An arginine on a helix of the target, a DUF2508 family protein from Anaerotruncus colihominis, touches three consecutive residues in the CDR3 loop of the starting nanobody. Around it lie exposed hydrophobic side chains, flanked by acidic ones. None of these binders has been made or assayed, so every structure and outcome here is a prediction.

Target sequence: MFKSRQKGKEHMNISTLECIHKLLKDKTEEINKKEREAQKLLYELQESDTADESLIKKQETIANAYEKYYIKLVRALNDFVDQDW

Starting nanobody: QVQLQESGGGLVAAGGSLRLSCAASGNTRRILAIGWYRQAPGKERELVASILLSGRINYADSVKGRFTISRDNAKNTVYLAMASLKPEDTAVYYCAAADIYADSSLLGTEESYKYWGQGTQVTVSS

Numbering runs sequentially along each chain, without an antibody scheme. That arginine is the target's Arg75, met by binder residues Ile100, Tyr101 and Ala102. The binder's CDR1 reaches target Ile71, Asn78 and Asp82, while CDR2 covers Glu67, Tyr70 and Val74. Each design is made from, and compared with, the template: the best binder so far.

Q: What happens on changing tyrosine 101 to glutamate and serine 104 to glycine, both in CDR3?

A: The predicted loss is large, and no reliable binding arrangement emerges. Binder Tyr101 had lain against target Arg75 and hydrogen-bonded to Asp79, whereas Ser104 only grazed Ile71. Glutamate removes the ring and could be repelled by Asp79, though the glycine may also loosen the loop.

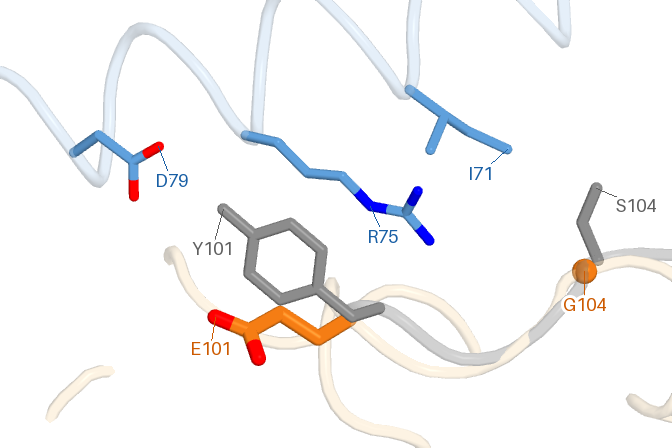
Tyrosine 101 to glutamate and serine 104 to glycine, with old side chains gray, new ones orange and target Ile71, Arg75 and Asp79 blue. Throughout, dashed lines are the polar contacts of just the one model drawn; the text goes by what most predictions agree on, which may be fewer bonds.

Q: What about serine 54 to threonine in CDR2, with glycine 108 to serine in CDR3?

A: The modelled interaction gets stronger, and this becomes the template. Binder Ser54 touched target Tyr70 and hydrogen-bonded to Glu67; Thr54 rests against Tyr70 and Glu35. Binder Leu52 now leans on Glu67, while Arg56 keeps only its salt bridge there. Threonine's extra methyl may improve the fit. Position 108 makes no lasting contact either way, but an indirect contribution is possible.

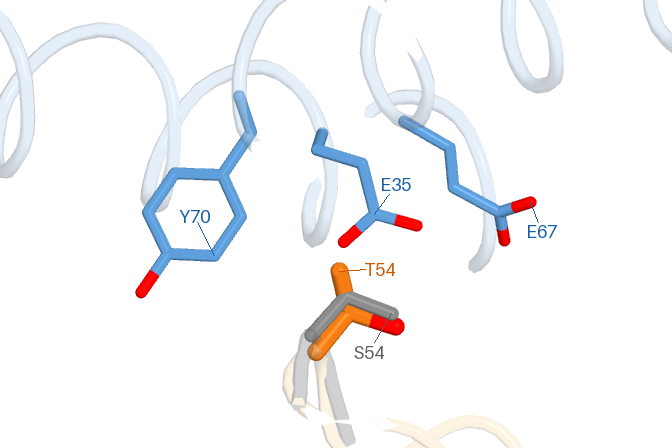
Serine 54 to threonine, beside target Glu35, Glu67 and Tyr70.

Q: How does leucine 32 to glutamate, in CDR1, fare with threonine 54 to tyrosine?

A: It brings a large predicted loss, with no dependable placement on the target. Binder Leu32 had covered target Ile71, a poor partner for a charge. Tyrosine may also be too bulky for the spot Thr54 fills by Glu35 and Tyr70. Either mutation could be responsible.

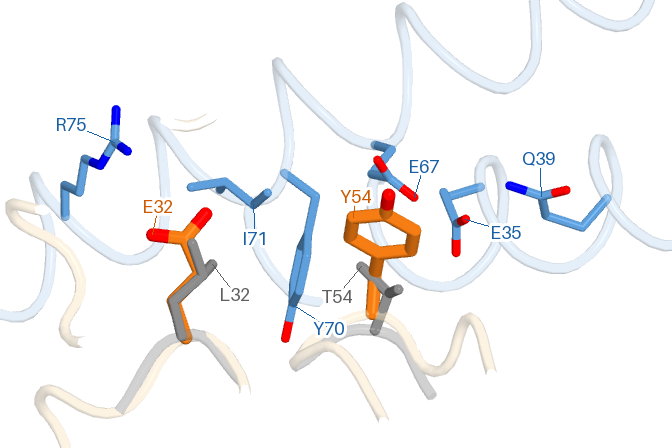
Threonine 54 to tyrosine and leucine 32 to glutamate, laid onto the earlier pose near target Glu35, Glu67, Tyr70 and Ile71.

Q: And leucine 53 to tyrosine, in CDR2, with tyrosine 101 to arginine?

A: The modelled interaction gets much weaker, and the binder's position becomes uncertain. Its Leu53 had nestled against target Tyr70 and Val74, where a ring may not fit. Arginine at 101 could pair with target Asp79, but would also bring a positive charge beside Arg75.

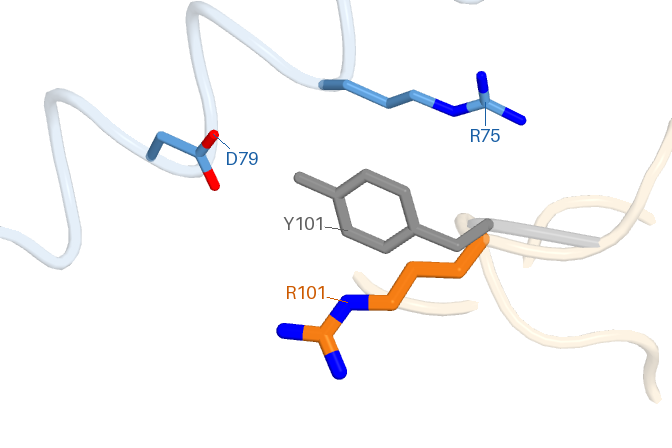
Tyrosine 101 to arginine, laid onto the earlier pose near target Arg75 and Asp79.

Q: What does isoleucine 100 to threonine do alone?

A: It gives a predicted loss. The backbone hydrogen bond to target Arg75 survives, but binder Leu52 leaves Glu67. Binder Arg29 gains a hydrogen bond to Asn78, and Arg30 gains salt bridges to Asp79 and Asp82, without rescuing the design. A small polar side chain probably suits the neighborhood of target Val74 less well.

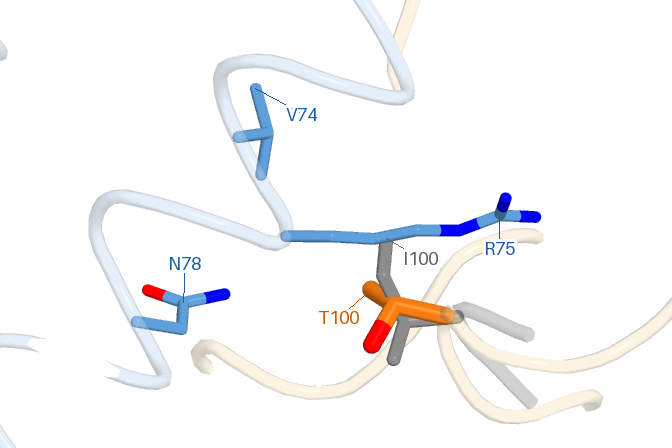
Isoleucine 100 to threonine, beside target Val74, Arg75 and Asn78.

Q: And isoleucine 100 to valine?

A: This too is a predicted loss. The backbone bond to target Arg75 holds, binder Arg29 picks up Val81, and Leu52 again leaves Glu67. Valine is nonpolar, which suggests that side-chain reach matters here and that polarity cannot be the whole explanation.

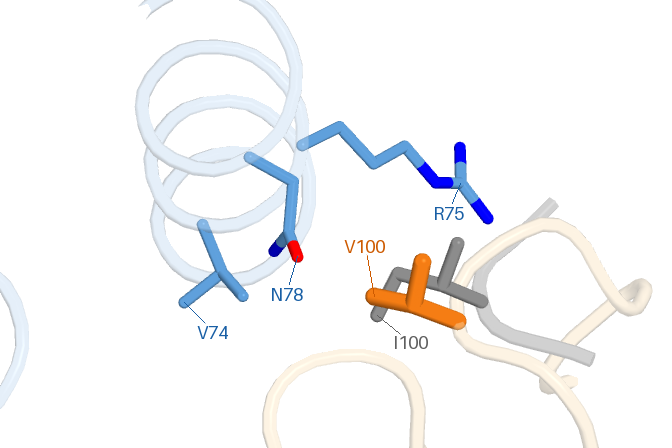
Isoleucine 100 to valine, beside target Val74, Arg75 and Asn78.

Q: What follows from arginine 29 to asparagine, in CDR1, with alanine 102 to glutamine?

A: The modelled interaction weakens. Binder Asn29 hydrogen-bonds to target Asn78 through backbone and side chain, but cannot replace the arginine's salt bridge to Asp82. Gln102 keeps the backbone bond to Arg75, and binder Ile100 gains contact with Val74. The missing charge pair is a plausible cause, though glutamine may share the blame.

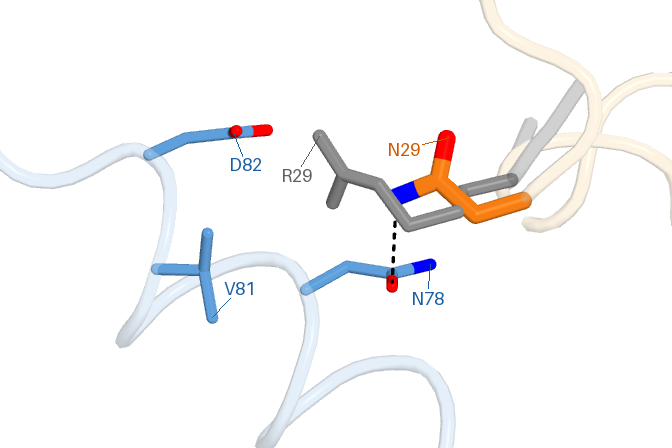
Arginine 29 to asparagine, near target Asn78, Val81 and Asp82.

Q: How do leucine 32 to proline and leucine 53 to glutamine work together?

A: A large loss is predicted, and no trustworthy complex forms in the model. These binder leucines had covered the target's hydrophobic patch of Tyr70, Ile71 and Val74. Proline may distort CDR1, while glutamine offers a polar amide to a greasy surface.

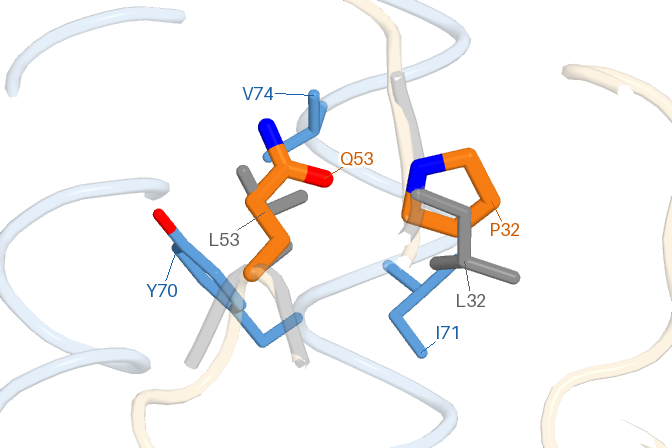
Leucine 53 to glutamine and leucine 32 to proline, laid onto the earlier pose near target Tyr70, Ile71 and Val74.

Q: What about arginine 29 to phenylalanine with isoleucine 100 to valine?

A: The modelled interaction gets far weaker. Both new side chains touch target Asn78 and the backbone bonds persist, but position 29 loses its salt bridge to Asp82. Binder Arg30 takes up that pairing, and Thr54 gains contacts with Glu67 and Ile71 as Leu52 leaves Glu67. Valine alone cost less, which suggests that replacing Arg29 adds to the damage.

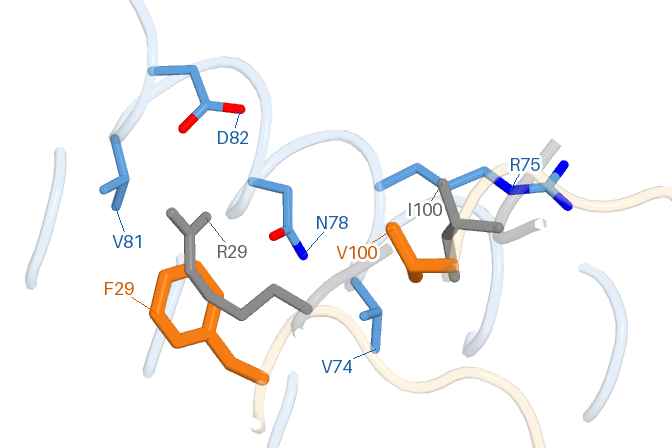
Arginine 29 to phenylalanine and isoleucine 100 to valine, near target Val74, Arg75, Asn78 and Asp82.

Q: What comes of leucine 53 to valine with isoleucine 100 to leucine?

A: The result is a predicted gain, and both mutations enter the template. Binder Val53 keeps target Tyr70 but gives up Val74. Leu100 adds to the existing backbone bond by fitting against Val74, Arg75 and Asn78, perhaps because leucine branches farther from the backbone than isoleucine. Binder Tyr101 gains a hydrogen bond to Asn78, while Arg29 loses its backbone bond there. Leu100 looks the likelier contributor, but neither mutation is tried alone.

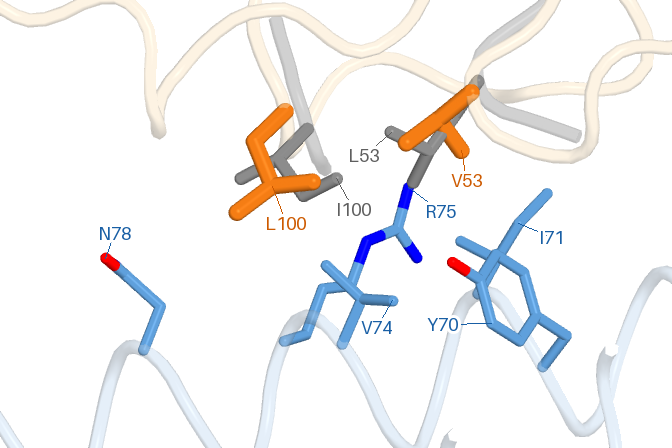
Isoleucine 100 to leucine and leucine 53 to valine, near target Tyr70, Val74, Arg75 and Asn78.

Q: What is the effect of tyrosine 101 to asparagine with alanine 102 to isoleucine?

A: The predicted loss is large. Binder Asn101 hardly reaches target Arg75 and lacks the tyrosine's hydrogen bonds to Asn78 and Asp79, while Leu100 slips off Asn78. Ile102 retains the backbone bond to Arg75. Added bonds from binder Arg29 to Asn78 and Ser104 to Glu67 do not compensate. Asparagine seems too short for the tyrosine's job.

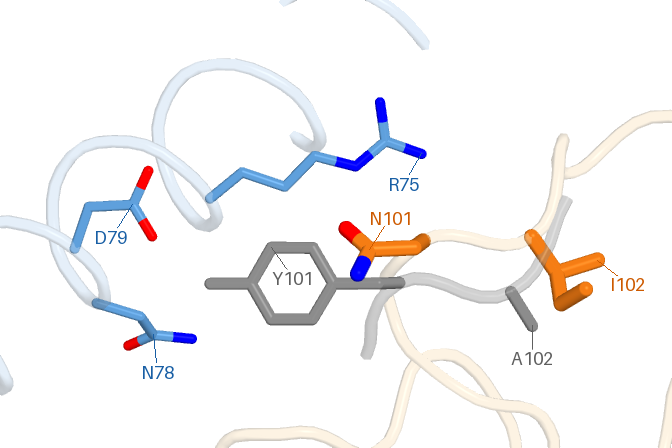
Tyrosine 101 to asparagine and alanine 102 to isoleucine, beside target Arg75, Asn78 and Asp79.

Q: And tyrosine 101 to leucine, by itself?

A: The modelled interaction gets much weaker, leaving no credible docking. This isolates the importance of binder Tyr101. Leucine has neither a flat ring to lay against target Arg75 nor a hydroxyl for Asn78 and Asp79, so hydrophobic bulk alone appears insufficient.

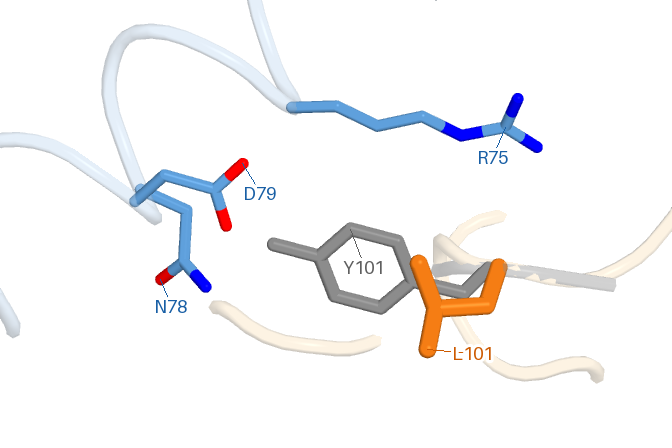
Tyrosine 101 to leucine, laid onto the earlier pose near target Arg75, Asn78 and Asp79.

Q: What happens with arginine 29 to tyrosine and arginine 56 to isoleucine, in CDR1 and CDR2?

A: A large predicted loss follows, and the binder has no well-defined position. Its Arg29 had bonded to target Asn78 and Asp82, and its Arg56 to Glu67. Neutral replacements cannot form those salt bridges, which probably secure opposite ends of the interface.

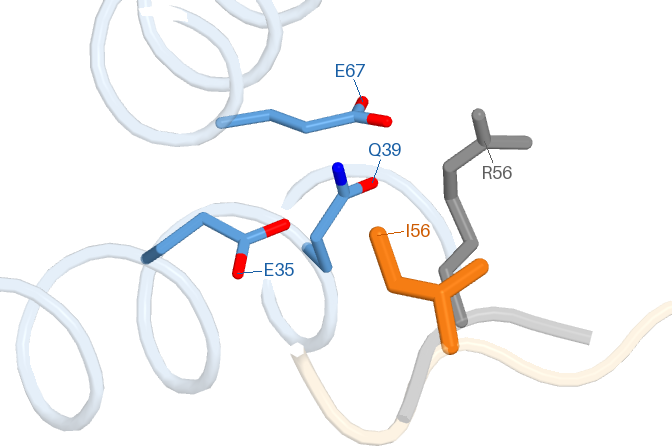
Arginine 56 to isoleucine, near target Glu35, Gln39 and Glu67.

Q: How about leucine 52 to asparagine, in CDR2, with serine 104 to isoleucine?

A: The modelled interaction gets weaker. Binder Asn52 trades leucine's nonpolar contact with target Glu67 for a hydrogen bond. Ile104 settles against Ile71, which serine only brushed, and binder Thr54 shifts from Glu35 to Ile71. These contacts look reasonable and do not clearly explain the loss.

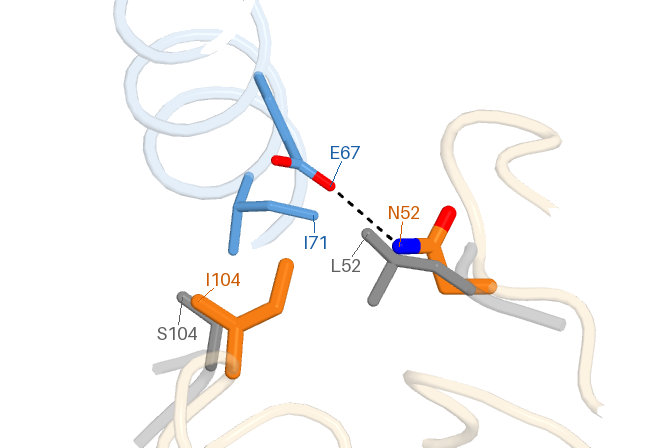
Leucine 52 to asparagine and serine 104 to isoleucine, beside target Glu67 and Ile71.

Q: What does leucine 100 to isoleucine do alongside alanine 102 to serine?

A: Together they give a predicted loss. Binder Ile100 touches target Val74 but lacks leucine's side-chain contact with Arg75 and Asn78. Both backbone bonds to Arg75 remain. Binder Tyr101 loses its bond to Asn78 as Arg29 regains its backbone bond there. This supports a preference for leucine, although serine may contribute.

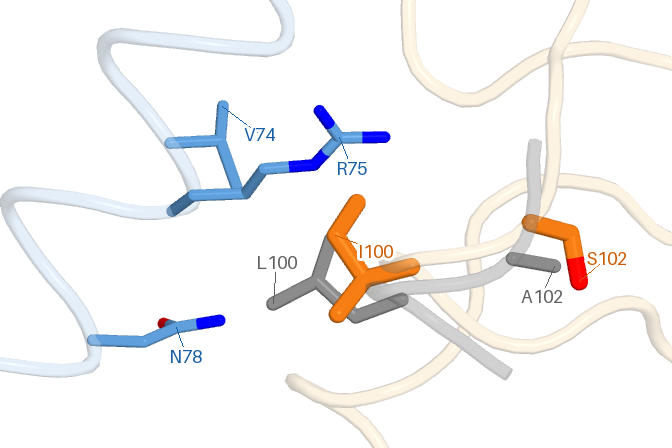
Leucine 100 to isoleucine and alanine 102 to serine, beside target Val74, Arg75 and Asn78.

Q: What about arginine 56 to threonine alone?

A: The predicted interaction weakens. The salt bridge to target Glu67 disappears, and binder Thr56 merely skims Glu35, Arg36, Gln39 and Glu67. Binder Thr54 also loses Glu35. This acidic corner seems to favor a long, positive side chain at 56.

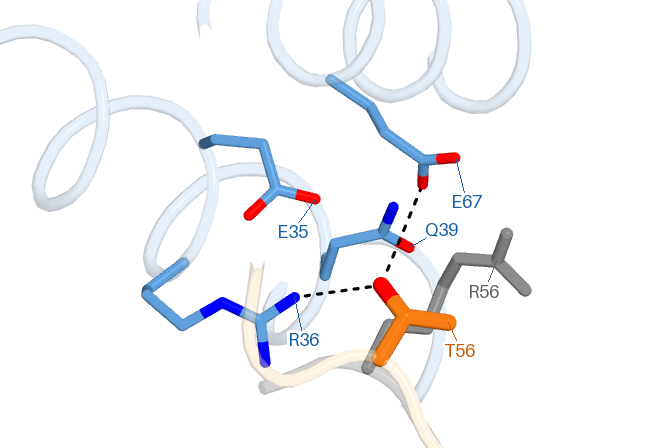
Arginine 56 to threonine, near target Glu35, Arg36, Gln39 and Glu67.

Q: And arginine 56 to glutamate, with serine 104 to threonine?

A: Here the predicted loss is large. Binder Glu56 puts a negative charge close to target Glu67, in place of a salt bridge. Thr104 and Thr54 meet Ile71, but Leu52 leaves Glu67 and Thr54 leaves Glu35. Repulsion would explain why this fares worse than neutral threonine at 56, though the second mutation clouds the comparison.

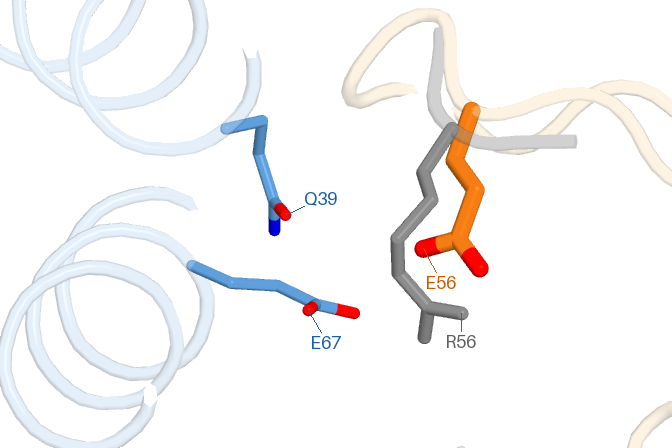
Arginine 56 to glutamate, near target Gln39 and Glu67.

Q: What does leucine 52 to arginine bring?

A: It brings a predicted loss. Binder Arg52 exchanges nonpolar contact with target Glu67 for a salt bridge, Thr54 and Arg56 add contacts with Glu67, and Arg56 also pairs with Glu35. The contacts do not explain the outcome. One possibility is that burying another charge costs more than the pairing returns.

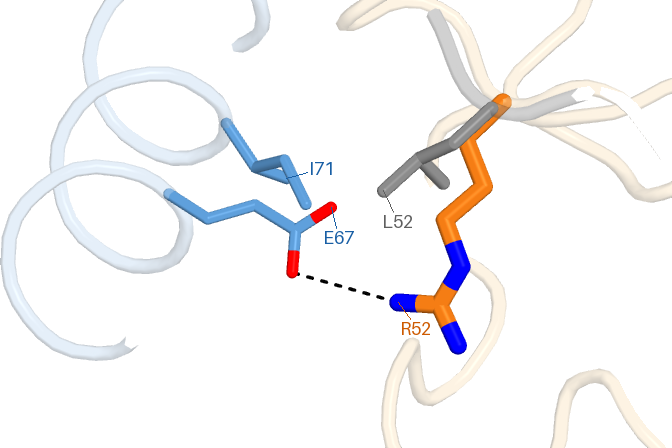
Leucine 52 to arginine, beside target Glu67 and Ile71.

Q: What happens with serine 105 to aspartate, in CDR3?

A: The modelled interaction gets stronger, and the mutation is kept. Binder Ser105 had no lasting target contact, whereas Asp105 forms a salt bridge with Lys68. The gain probably comes from engaging a free positive charge at the edge of the site while leaving established contacts intact.

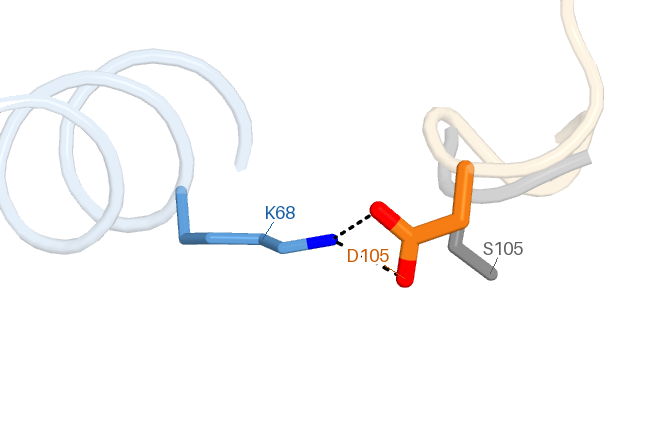
Serine 105 to aspartate, beside target Lys68.

That design is the best overall, with a large predicted gain over the start and a confidently modelled interface. It carries leucine 53 to valine, serine 54 to threonine, isoleucine 100 to leucine, serine 105 to aspartate and glycine 108 to serine. In this complex, binder Ser104 also hydrogen-bonds to target Lys68, and Thr54 touches Glu67 and makes a backbone bond to Asn32.

Final nanobody: QVQLQESGGGLVAAGGSLRLSCAASGNTRRILAIGWYRQAPGKERELVASILVTGRINYADSVKGRFTISRDNAKNTVYLAMASLKPEDTAVYYCAAADLYADSDLLSTEESYKYWGQGTQVTVSS

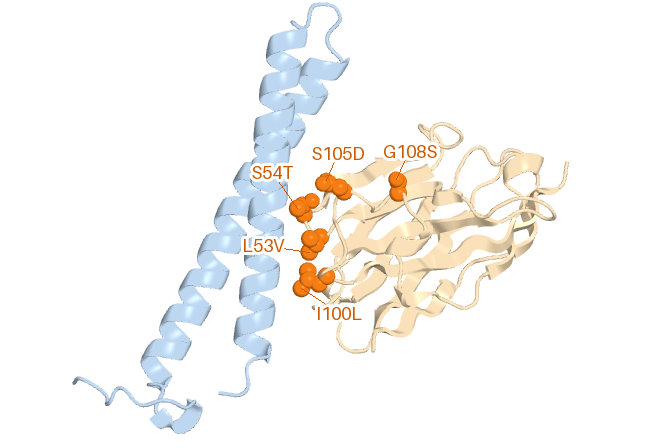
The whole final complex, with the target pale blue, the binder pale orange and side chains that differ from the start as orange spheres.

Q: What does this target want from a binder?

A: The predictions favor a closely fitted center with complementary charges around it. Binder position 101 wants tyrosine, its ring against target Arg75 and its hydroxyl by Asn78 and Asp79. Leucine is favored at 100, reaching Val74, Arg75 and Asn78, while the backbone at 100 and 102 holds Arg75. Modest side chains cover the rest: binder Leu32 on target Ile71, Val53 and Thr54 on Tyr70, and Leu52 on Glu67. The evidence for 32, 53 and 54 comes only from paired mutations.

At the edges, the predictions favor binder arginines at 29 and 56, facing target Asp82 and Glu67, and aspartate at 105, facing Lys68. They argue against replacing Tyr101, shrinking residue 100, removing those arginines or putting an acid at 56, and probably against polar or bulky groups over the hydrophobic patch. An extra salt bridge is no guarantee of a predicted gain: one helps at 105, but arginine at 52 does worse than the leucine it replaces.